Client: The target is a DUF2591 domain-containing protein: MNDRELLELAARAAGFTGYGFFLGDDGIDVSDETGTRFAWNPLTDDGDALRLAVLLNLEIHSPKSNPTVMFRTAENDVFYQDACIRLAITRAAAEIGKSMGGGE

The starting nanobody, numbered sequentially along its chain, is: EVQLVESGGGLVQPGRSLTLSCAASGSISDDDIMGWYRQAPGKQRELVAAIIDDEGIYADSVKGRFTISRDNAKNSIYLQMNSLRPEDTALYYCARVDPEKGYFAYWGQGTQVTVSS

This is the structural model for those sequences.
Amino acid sequence: MNDRELLELAARAAGFTGYGFFLGDDGIDVSDETGTRFAWNPLTDDGDALRLAVLLNLEIHSPKSNPTVMFRTAENDVFYQDACIRLAITRAAAEIGKSMGGGE
Amino acid sequence: EVQLVESGGGLVQPGRSLTLSCAASGSISDDDIMGWYRQAPGKQRELVAAIIDDEGIYADSVKGRFTISRDNAKNSIYLQMNSLRPEDTALYYCARVDPEKGYFAYWGQGTQVTVSS
């Protein structure tokens, strides 16, 4: 899954609308429920990643090894590990967003 | 193939303690995420505790009473269960996360814990 697909799925989980433009390192252009548009990139911006983790109620664990993000689906308790916490958060959000869109 | 074998279940009175053990057929390391689930009759299986490296994660209902631990040299994890209550009665399963999938994919056969006066 490339960064564009990750960001689009994560934005779906976050409830953003009006996305689909990939802004390179700035991420994607999103619209909130009020119609306000902004650049959003939890892969590179700590603030975007933290707000995403809080919004989705992700559990963040920092053992001596890699940071681990935990969340629950209807079927599973899911654990993503990565040295980059933003990537682990964004992957978790993308998985949640994928389950919201069904199988296309 | 990874095989997991639980032991240490039994019948105990409320307020007593038990230690569950789970032996893995292959080596385990700090990178392995392992845990304990339980299933009571008529209920869905629930996560009781998981261990990530040296950090234990617990269901609210057992926090402060149960402790998960790992001994990599013995290829084993443990669940220390203190202050047992009748509602802890369940079949307890050891499980291991598939790192590619991110969820528990390898399961033991279970060991019964019954807490009854």

Consultant: All structures and binding changes here are computational predictions, not measurements.

Client: What does Glu55Leu+Gly56Glu do to the nanobody?

Consultant: It is predicted to be tolerated, with no clear gain, so the starting design remains the current lead. Leu55 gives up glutamate's hydrogen bond to target His61 but still rests against that residue, which suggests the bond is dispensable. Position 56, also in CDR2, makes no lasting contact either way.

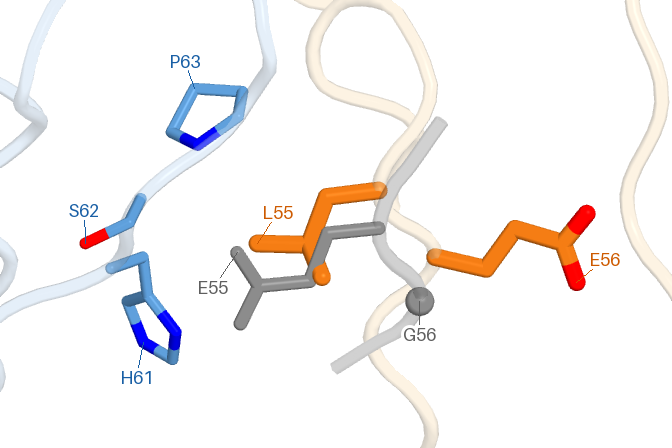
Glu55Leu+Gly56Glu, with old side chains in gray, new ones in orange, and target His61, Ser62 and Pro63 in blue. The close-ups each come from a single predicted structure, whose polar contacts are dashed; the text goes by what most predictions agree on, which may be fewer bonds.

Client: How about Ile33Met+Tyr103Ser?

Consultant: Computed binding goes down sharply. In CDR1, Ile33 lies against target Phe79 and Gln81, while methionine keeps only Phe79. In CDR3, the small serine loses tyrosine's packing against target Asn76 and only grazes Asp77. Either loss could be responsible.

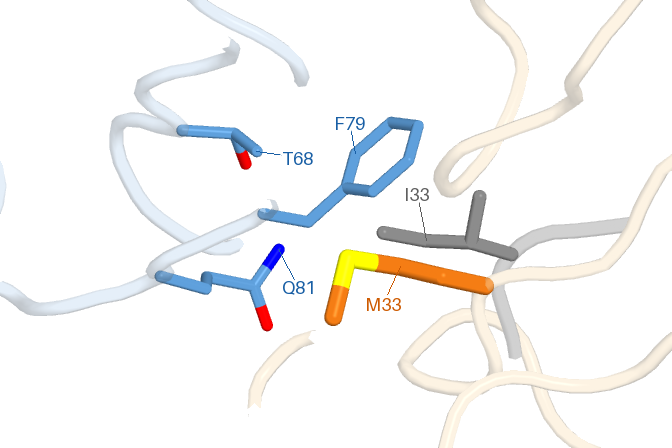
Ile33Met beside target Thr68, Phe79 and Gln81.

Client: And Ile52Tyr+Ile57Leu?

Consultant: This variant underperforms badly in silico. Ile52 in CDR2 fits among target His61, Pro63, Thr68 and Phe79. Tyrosine adds a hydrogen bond to His61 but leaves Phe79, while Leu57 trades His61 for target Met70 and Phe79. Binder Glu55 and Val97 lose their contacts too, so the larger ring may be disturbing its surroundings.

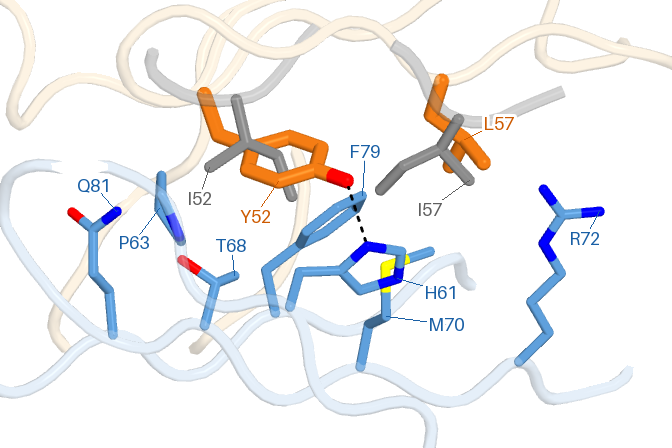
Ile52Tyr+Ile57Leu among target His61, Pro63, Thr68, Met70 and Phe79.

Client: What happens with Asp53Lys+Tyr103Ala?

Consultant: It is less likely to bind, by the model. Asp53 hydrogen-bonds to a target loop, at the backbone of Lys64 and Ser65 and the Ser65 side chain. Lysine's side chain cannot accept such bonds and lies against target Asn66 instead. Ala103 also loses the packing on target Asn76, so the two effects cannot be separated.

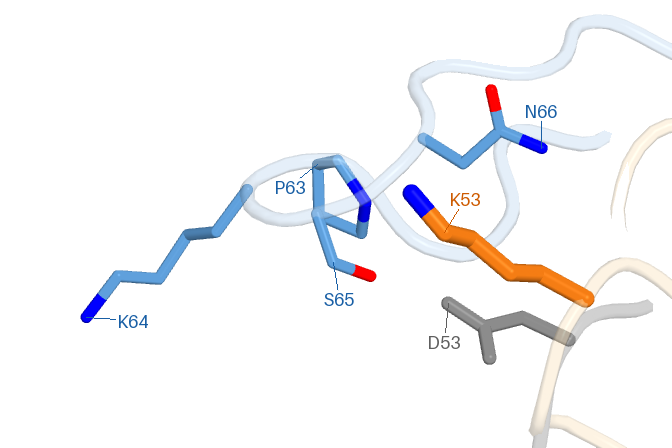
Asp53Lys with target Pro63, Lys64, Ser65 and Asn66.

Client: How does Ile57Pro+Tyr103Asp fare?

Consultant: The calculation disfavors it. Pro57 keeps target His61 and adds Met70, and Asp103 gains a hydrogen bond to target Asn76. However, binder Glu55 lets go of His61, and Asp53 loses its bond to the target Ser65 side chain. Proline's constrained backbone may be reshaping CDR2.

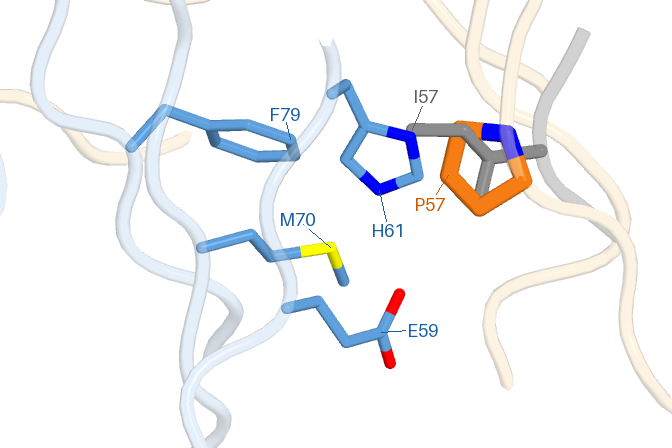
Ile57Pro near target Glu59, His61, Met70 and Phe79.

Client: What about Val97Leu+Gly102Trp?

Consultant: Computed binding stays about level, and neither substitution is kept. Leu97 touches target Phe79 as valine does. Trp102 preserves the backbone-to-backbone hydrogen bond with Phe79 and adds packing along target Phe79, Tyr80 and Gln81. Binder Asp53 meanwhile loses its bonds to the target backbone, perhaps offsetting that gain.

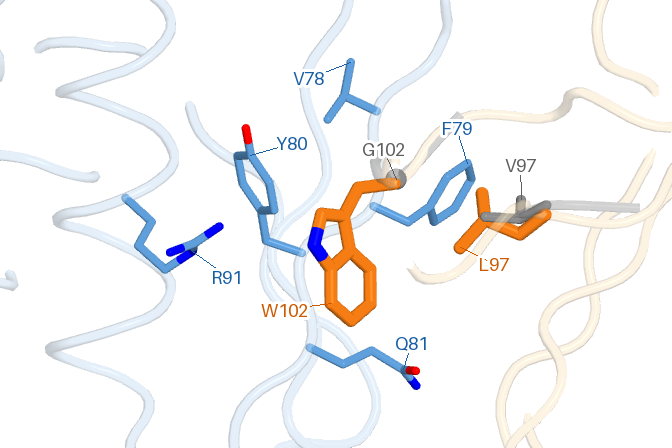
Val97Leu+Gly102Trp alongside target Val78, Phe79, Tyr80, Gln81 and Arg91.

Client: And Ile52Gln+Phe104Ala?

Consultant: The pair is predicted to be tolerated, without displacing the current lead. Gln52 stays on target Pro63 and replaces its other packing with hydrogen bonds to target Thr68 and the Asn66 backbone. Ala104 loses phenylalanine's contact with target Phe79. The new polar contacts may compensate, or binder Phe104 may contribute little.

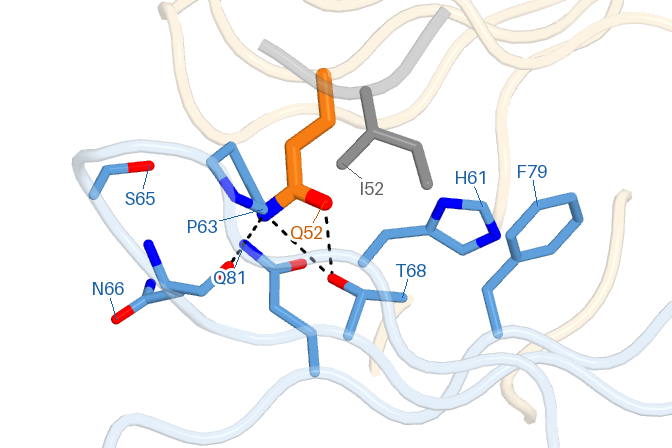
Ile52Gln among target His61, Pro63, Asn66, Thr68 and Phe79.

Client: What comes of Asp54Ser+Ile57Leu?

Consultant: It performs much like the current lead in silico and is not carried forward. Asp54 only skims the target, and serine makes no stable contact. Leu57 sits against target His61 just as isoleucine does. That tolerance points to Tyr52 as the likelier problem in Ile52Tyr+Ile57Leu.

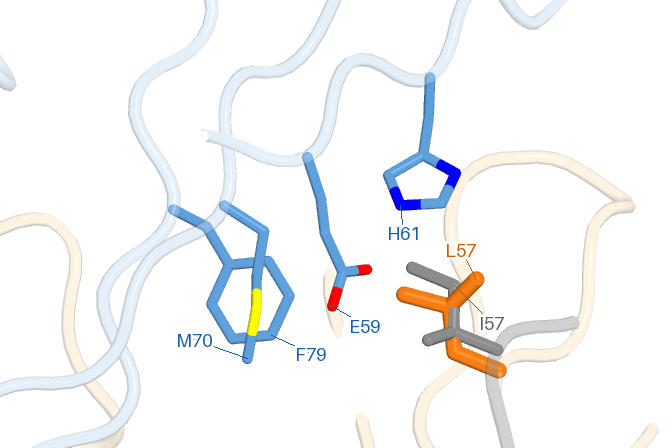
Ile57Leu near target Glu59, His61, Met70 and Phe79.

Client: How about Ile33Arg+Gly102Tyr?

Consultant: It is predicted to be severely damaging. The model cannot place this variant reliably on the target, so there are no contacts to interpret. Since position 102 accommodates tryptophan in another variant, I suspect the charged arginine, which replaces a hydrophobic contact with target Phe79.

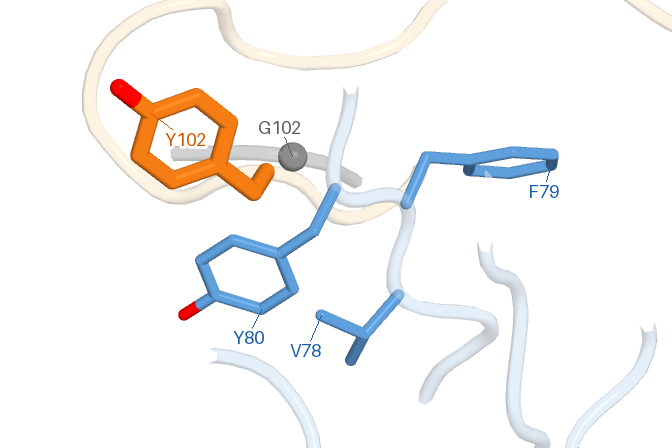
Gly102Tyr with target Val78, Phe79 and Tyr80.

Client: What does Ala50Leu+Tyr103Asn do?

Consultant: Computed binding falls steeply. Leu50 keeps alanine's contact with target Phe79 and reaches Met70, but binder Ile52 loses Phe79, possibly through crowding. Asn103 still meets target Asn76, though with less surface to offer than tyrosine. These modest changes do not fully explain so large a drop.

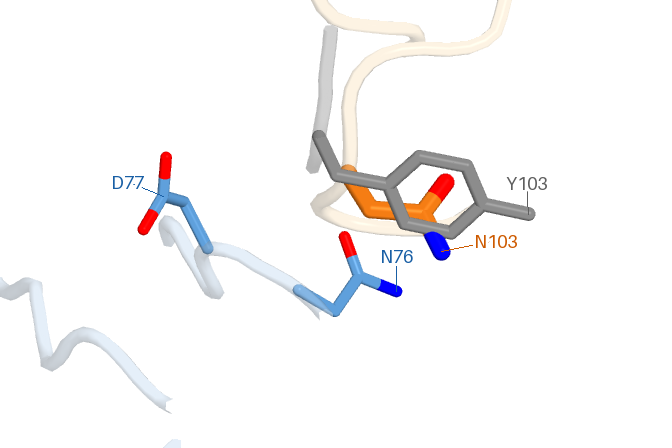
Tyr103Asn beside target Asn76 and Asp77.

Client: And Asp53Asn+Ile57Tyr?

Consultant: This one underperforms in silico. Despite resembling aspartate, Asn53 loses the hydrogen bonds to target Lys64 and Ser65 and rests on Asn66. Tyr57 adds target Met70 and a hydrogen bond to Arg72, while binder Glu55 comes off target His61. The target loop may prefer a carboxylate, whose oxygens both accept hydrogen bonds.

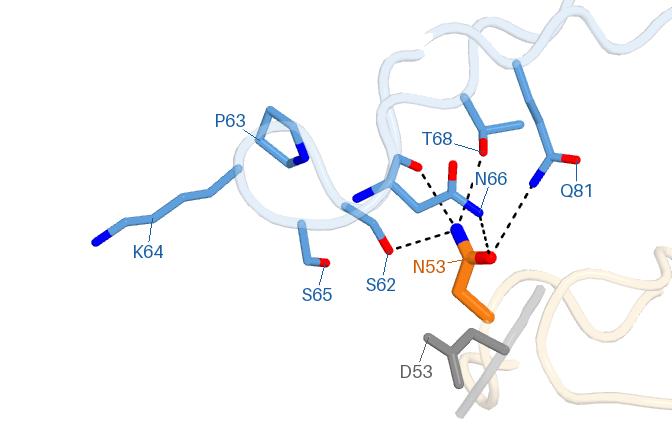
Asp53Asn with target Pro63, Lys64, Ser65 and Asn66.

Client: What about Lys101Thr+Tyr103Val?

Consultant: Computed binding goes up, and this variant becomes the current lead. Val103 retains target Asn76 and adds a hydrophobic contact with Val78. Thr101, like the lysine before it, only brushes the target. The gain could reflect the added packing or the removal of a long, charged side chain from CDR3.

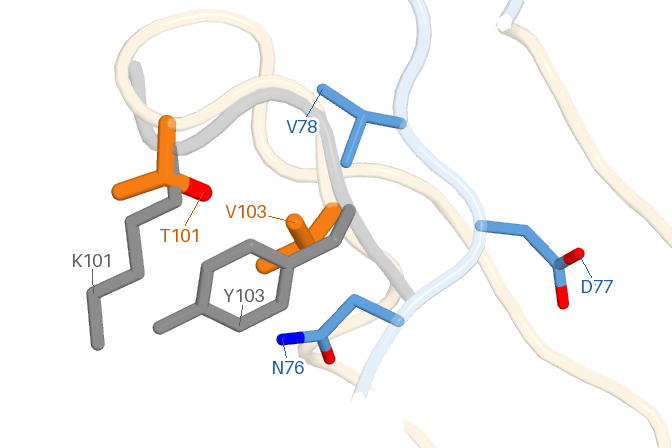
Lys101Thr+Tyr103Val with target Asn76, Asp77 and Val78.

Client: From there, how does Glu55Leu+Val103Tyr fare?

Consultant: It is predicted to be advantageous and takes over as the current lead, retaining Thr101. Leu55 swaps the hydrogen bond to target His61 for packing across both His61 and Pro63. The restored Tyr103 keeps target Asn76 and Val78 and hydrogen-bonds to Glu95, which valine's side chain cannot do. Binder Asp54 also engages target Lys64, and binder Ile57 reaches target Phe79. Neither substitution can take sole credit.

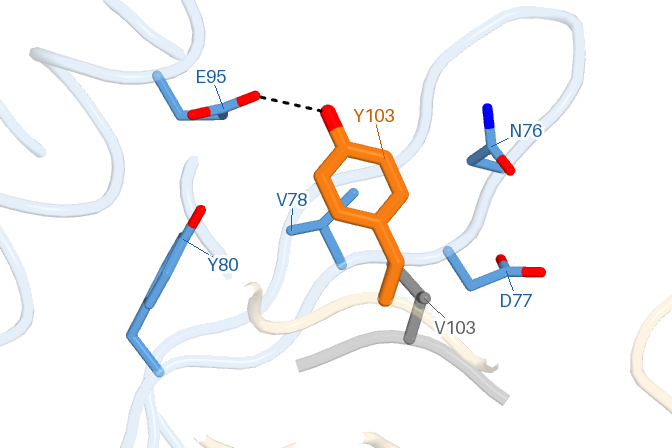
Val103Tyr among target Asn76, Val78, Tyr80 and Glu95.

Client: What happens with Ile52Tyr+Pro99Val?

Consultant: The calculation strongly disfavors it. Tyr52 touches the same target residues as isoleucine, and position 99 remains at the fringe of target Arg91, so the contacts offer no explanation. Still, both variants carrying Tyr52 fare very poorly, suggesting that the ring is too bulky here.

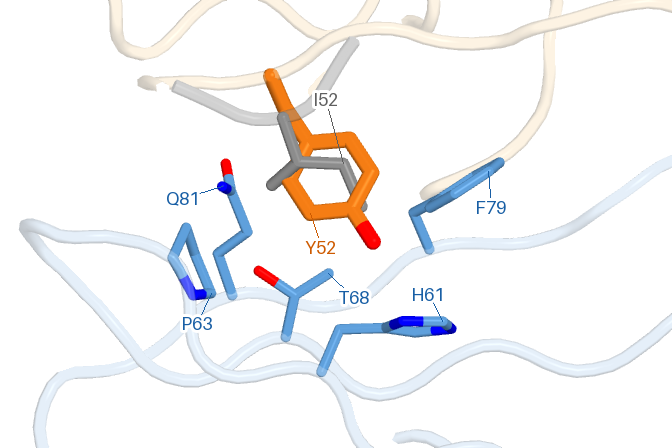
Ile52Tyr among target His61, Pro63, Thr68, Phe79 and Gln81.

Client: And Asp53Tyr+Tyr103Asn?

Consultant: By the model, it is far less likely to bind. Tyr53 lies along target Pro63, Lys64 and Asn66 without any of aspartate's hydrogen bonds. The shorter Asn103 hardly reaches target Asn76, Val78 or Glu95. Both CDR2 and CDR3 appear to lose an anchor.

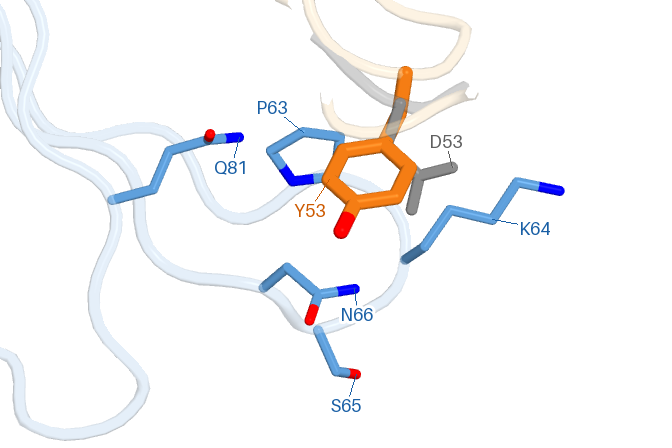
Asp53Tyr beside target Pro63, Lys64, Ser65 and Asn66.

Client: How about Ile33Phe+Tyr103Phe?

Consultant: Computed binding drops a long way. Phe103 preserves the packing but lacks the hydroxyl that bonds to target Glu95. Phe33 adds target Thr68, yet binder Ile52 loses target His61, and binder Ile57 loses target Met70 and Phe79. Both the missing bond and extra bulk near CDR2 could contribute.

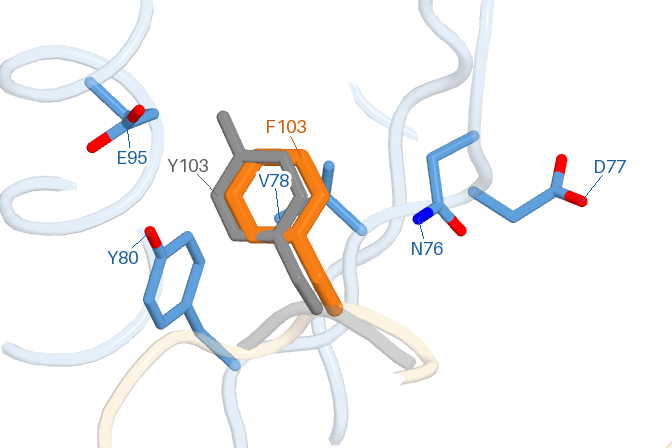
Tyr103Phe among target Asn76, Val78, Tyr80 and Glu95.

Client: What does Ile33Val+Thr101Tyr do?

Consultant: It underperforms the current lead in silico. Val33 still touches target Phe79 and Gln81, but Tyr101 loses the hydrogen bond that threonine's backbone makes to target Tyr80. Binder Ile57 slips off target Met70 and Phe79, and binder Tyr103 off target Val78, suggesting a looser fit overall.

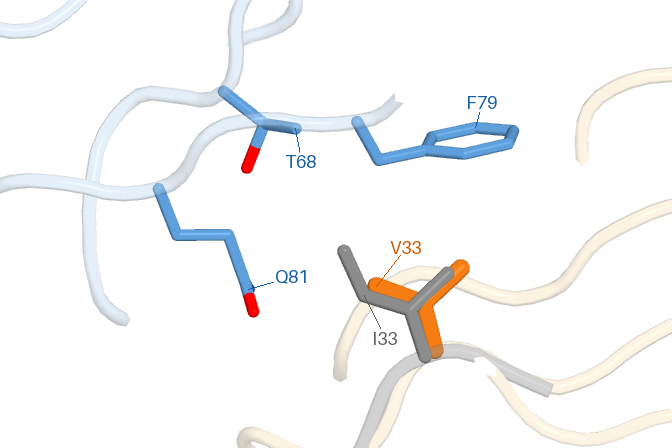
Ile33Val beside target Thr68, Phe79 and Gln81.

Client: Which design comes out best overall?

Consultant: The one carrying Glu55Leu+Lys101Thr, which is predicted to bind far better than the start and has a confidently modelled interface: EVQLVESGGGLVQPGRSLTLSCAASGSISDDDIMGWYRQAPGKQRELVAAIIDDLGIYADSVKGRFTISRDNAKNSIYLQMNSLRPEDTALYYCARVDPETGYFAYWGQGTQVTVSS

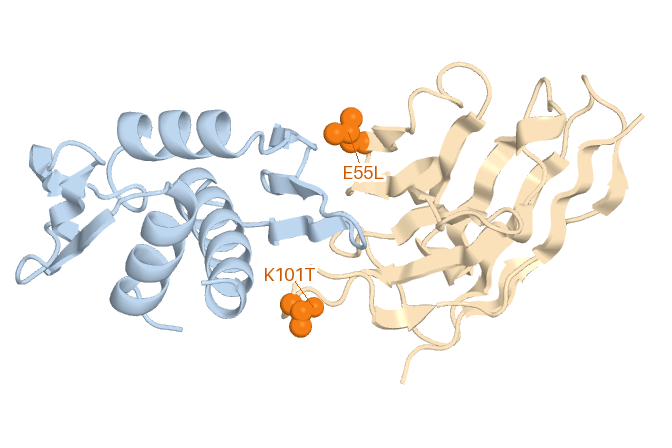
The final complex, with the target in pale blue, the binder in pale orange, and the Glu55Leu+Lys101Thr side chains as orange spheres.

Client: So what does this target want from a binder?

Consultant: The predictions favor hydrophobic cover over its strands, with hydrogen bonds around the edges. Because substitutions come in pairs, the preferences at single positions are inferences. Target Phe79 is central, surrounded by binder Ile33, Ile52, Ile57, Val97 and Phe104, while Leu55 extends the cover over target His61 and Pro63. Medium-sized aliphatic side chains suit binder positions 33, 52, 55 and 57, although Gln52 with Ala104 is tolerated.

At the edges, the model favors Asp53 for the target's Lys64 and Ser65 loop, and Tyr103, accompanied by the compact Thr101, for target Asn76, Val78 and Glu95. Valine also appears workable at 103. The CDR3 backbone bonds to target Phe79, Tyr80 and Arg91, and framework Tyr37 and Leu47 meet target Asp77.

The calculation disfavors variants that replace Ile33 or Asp53, put leucine at 50 or tyrosine at 52, or reduce 103 to alanine or a small polar residue. An added contact is no guarantee of better predicted binding, especially when neighboring residues lose theirs.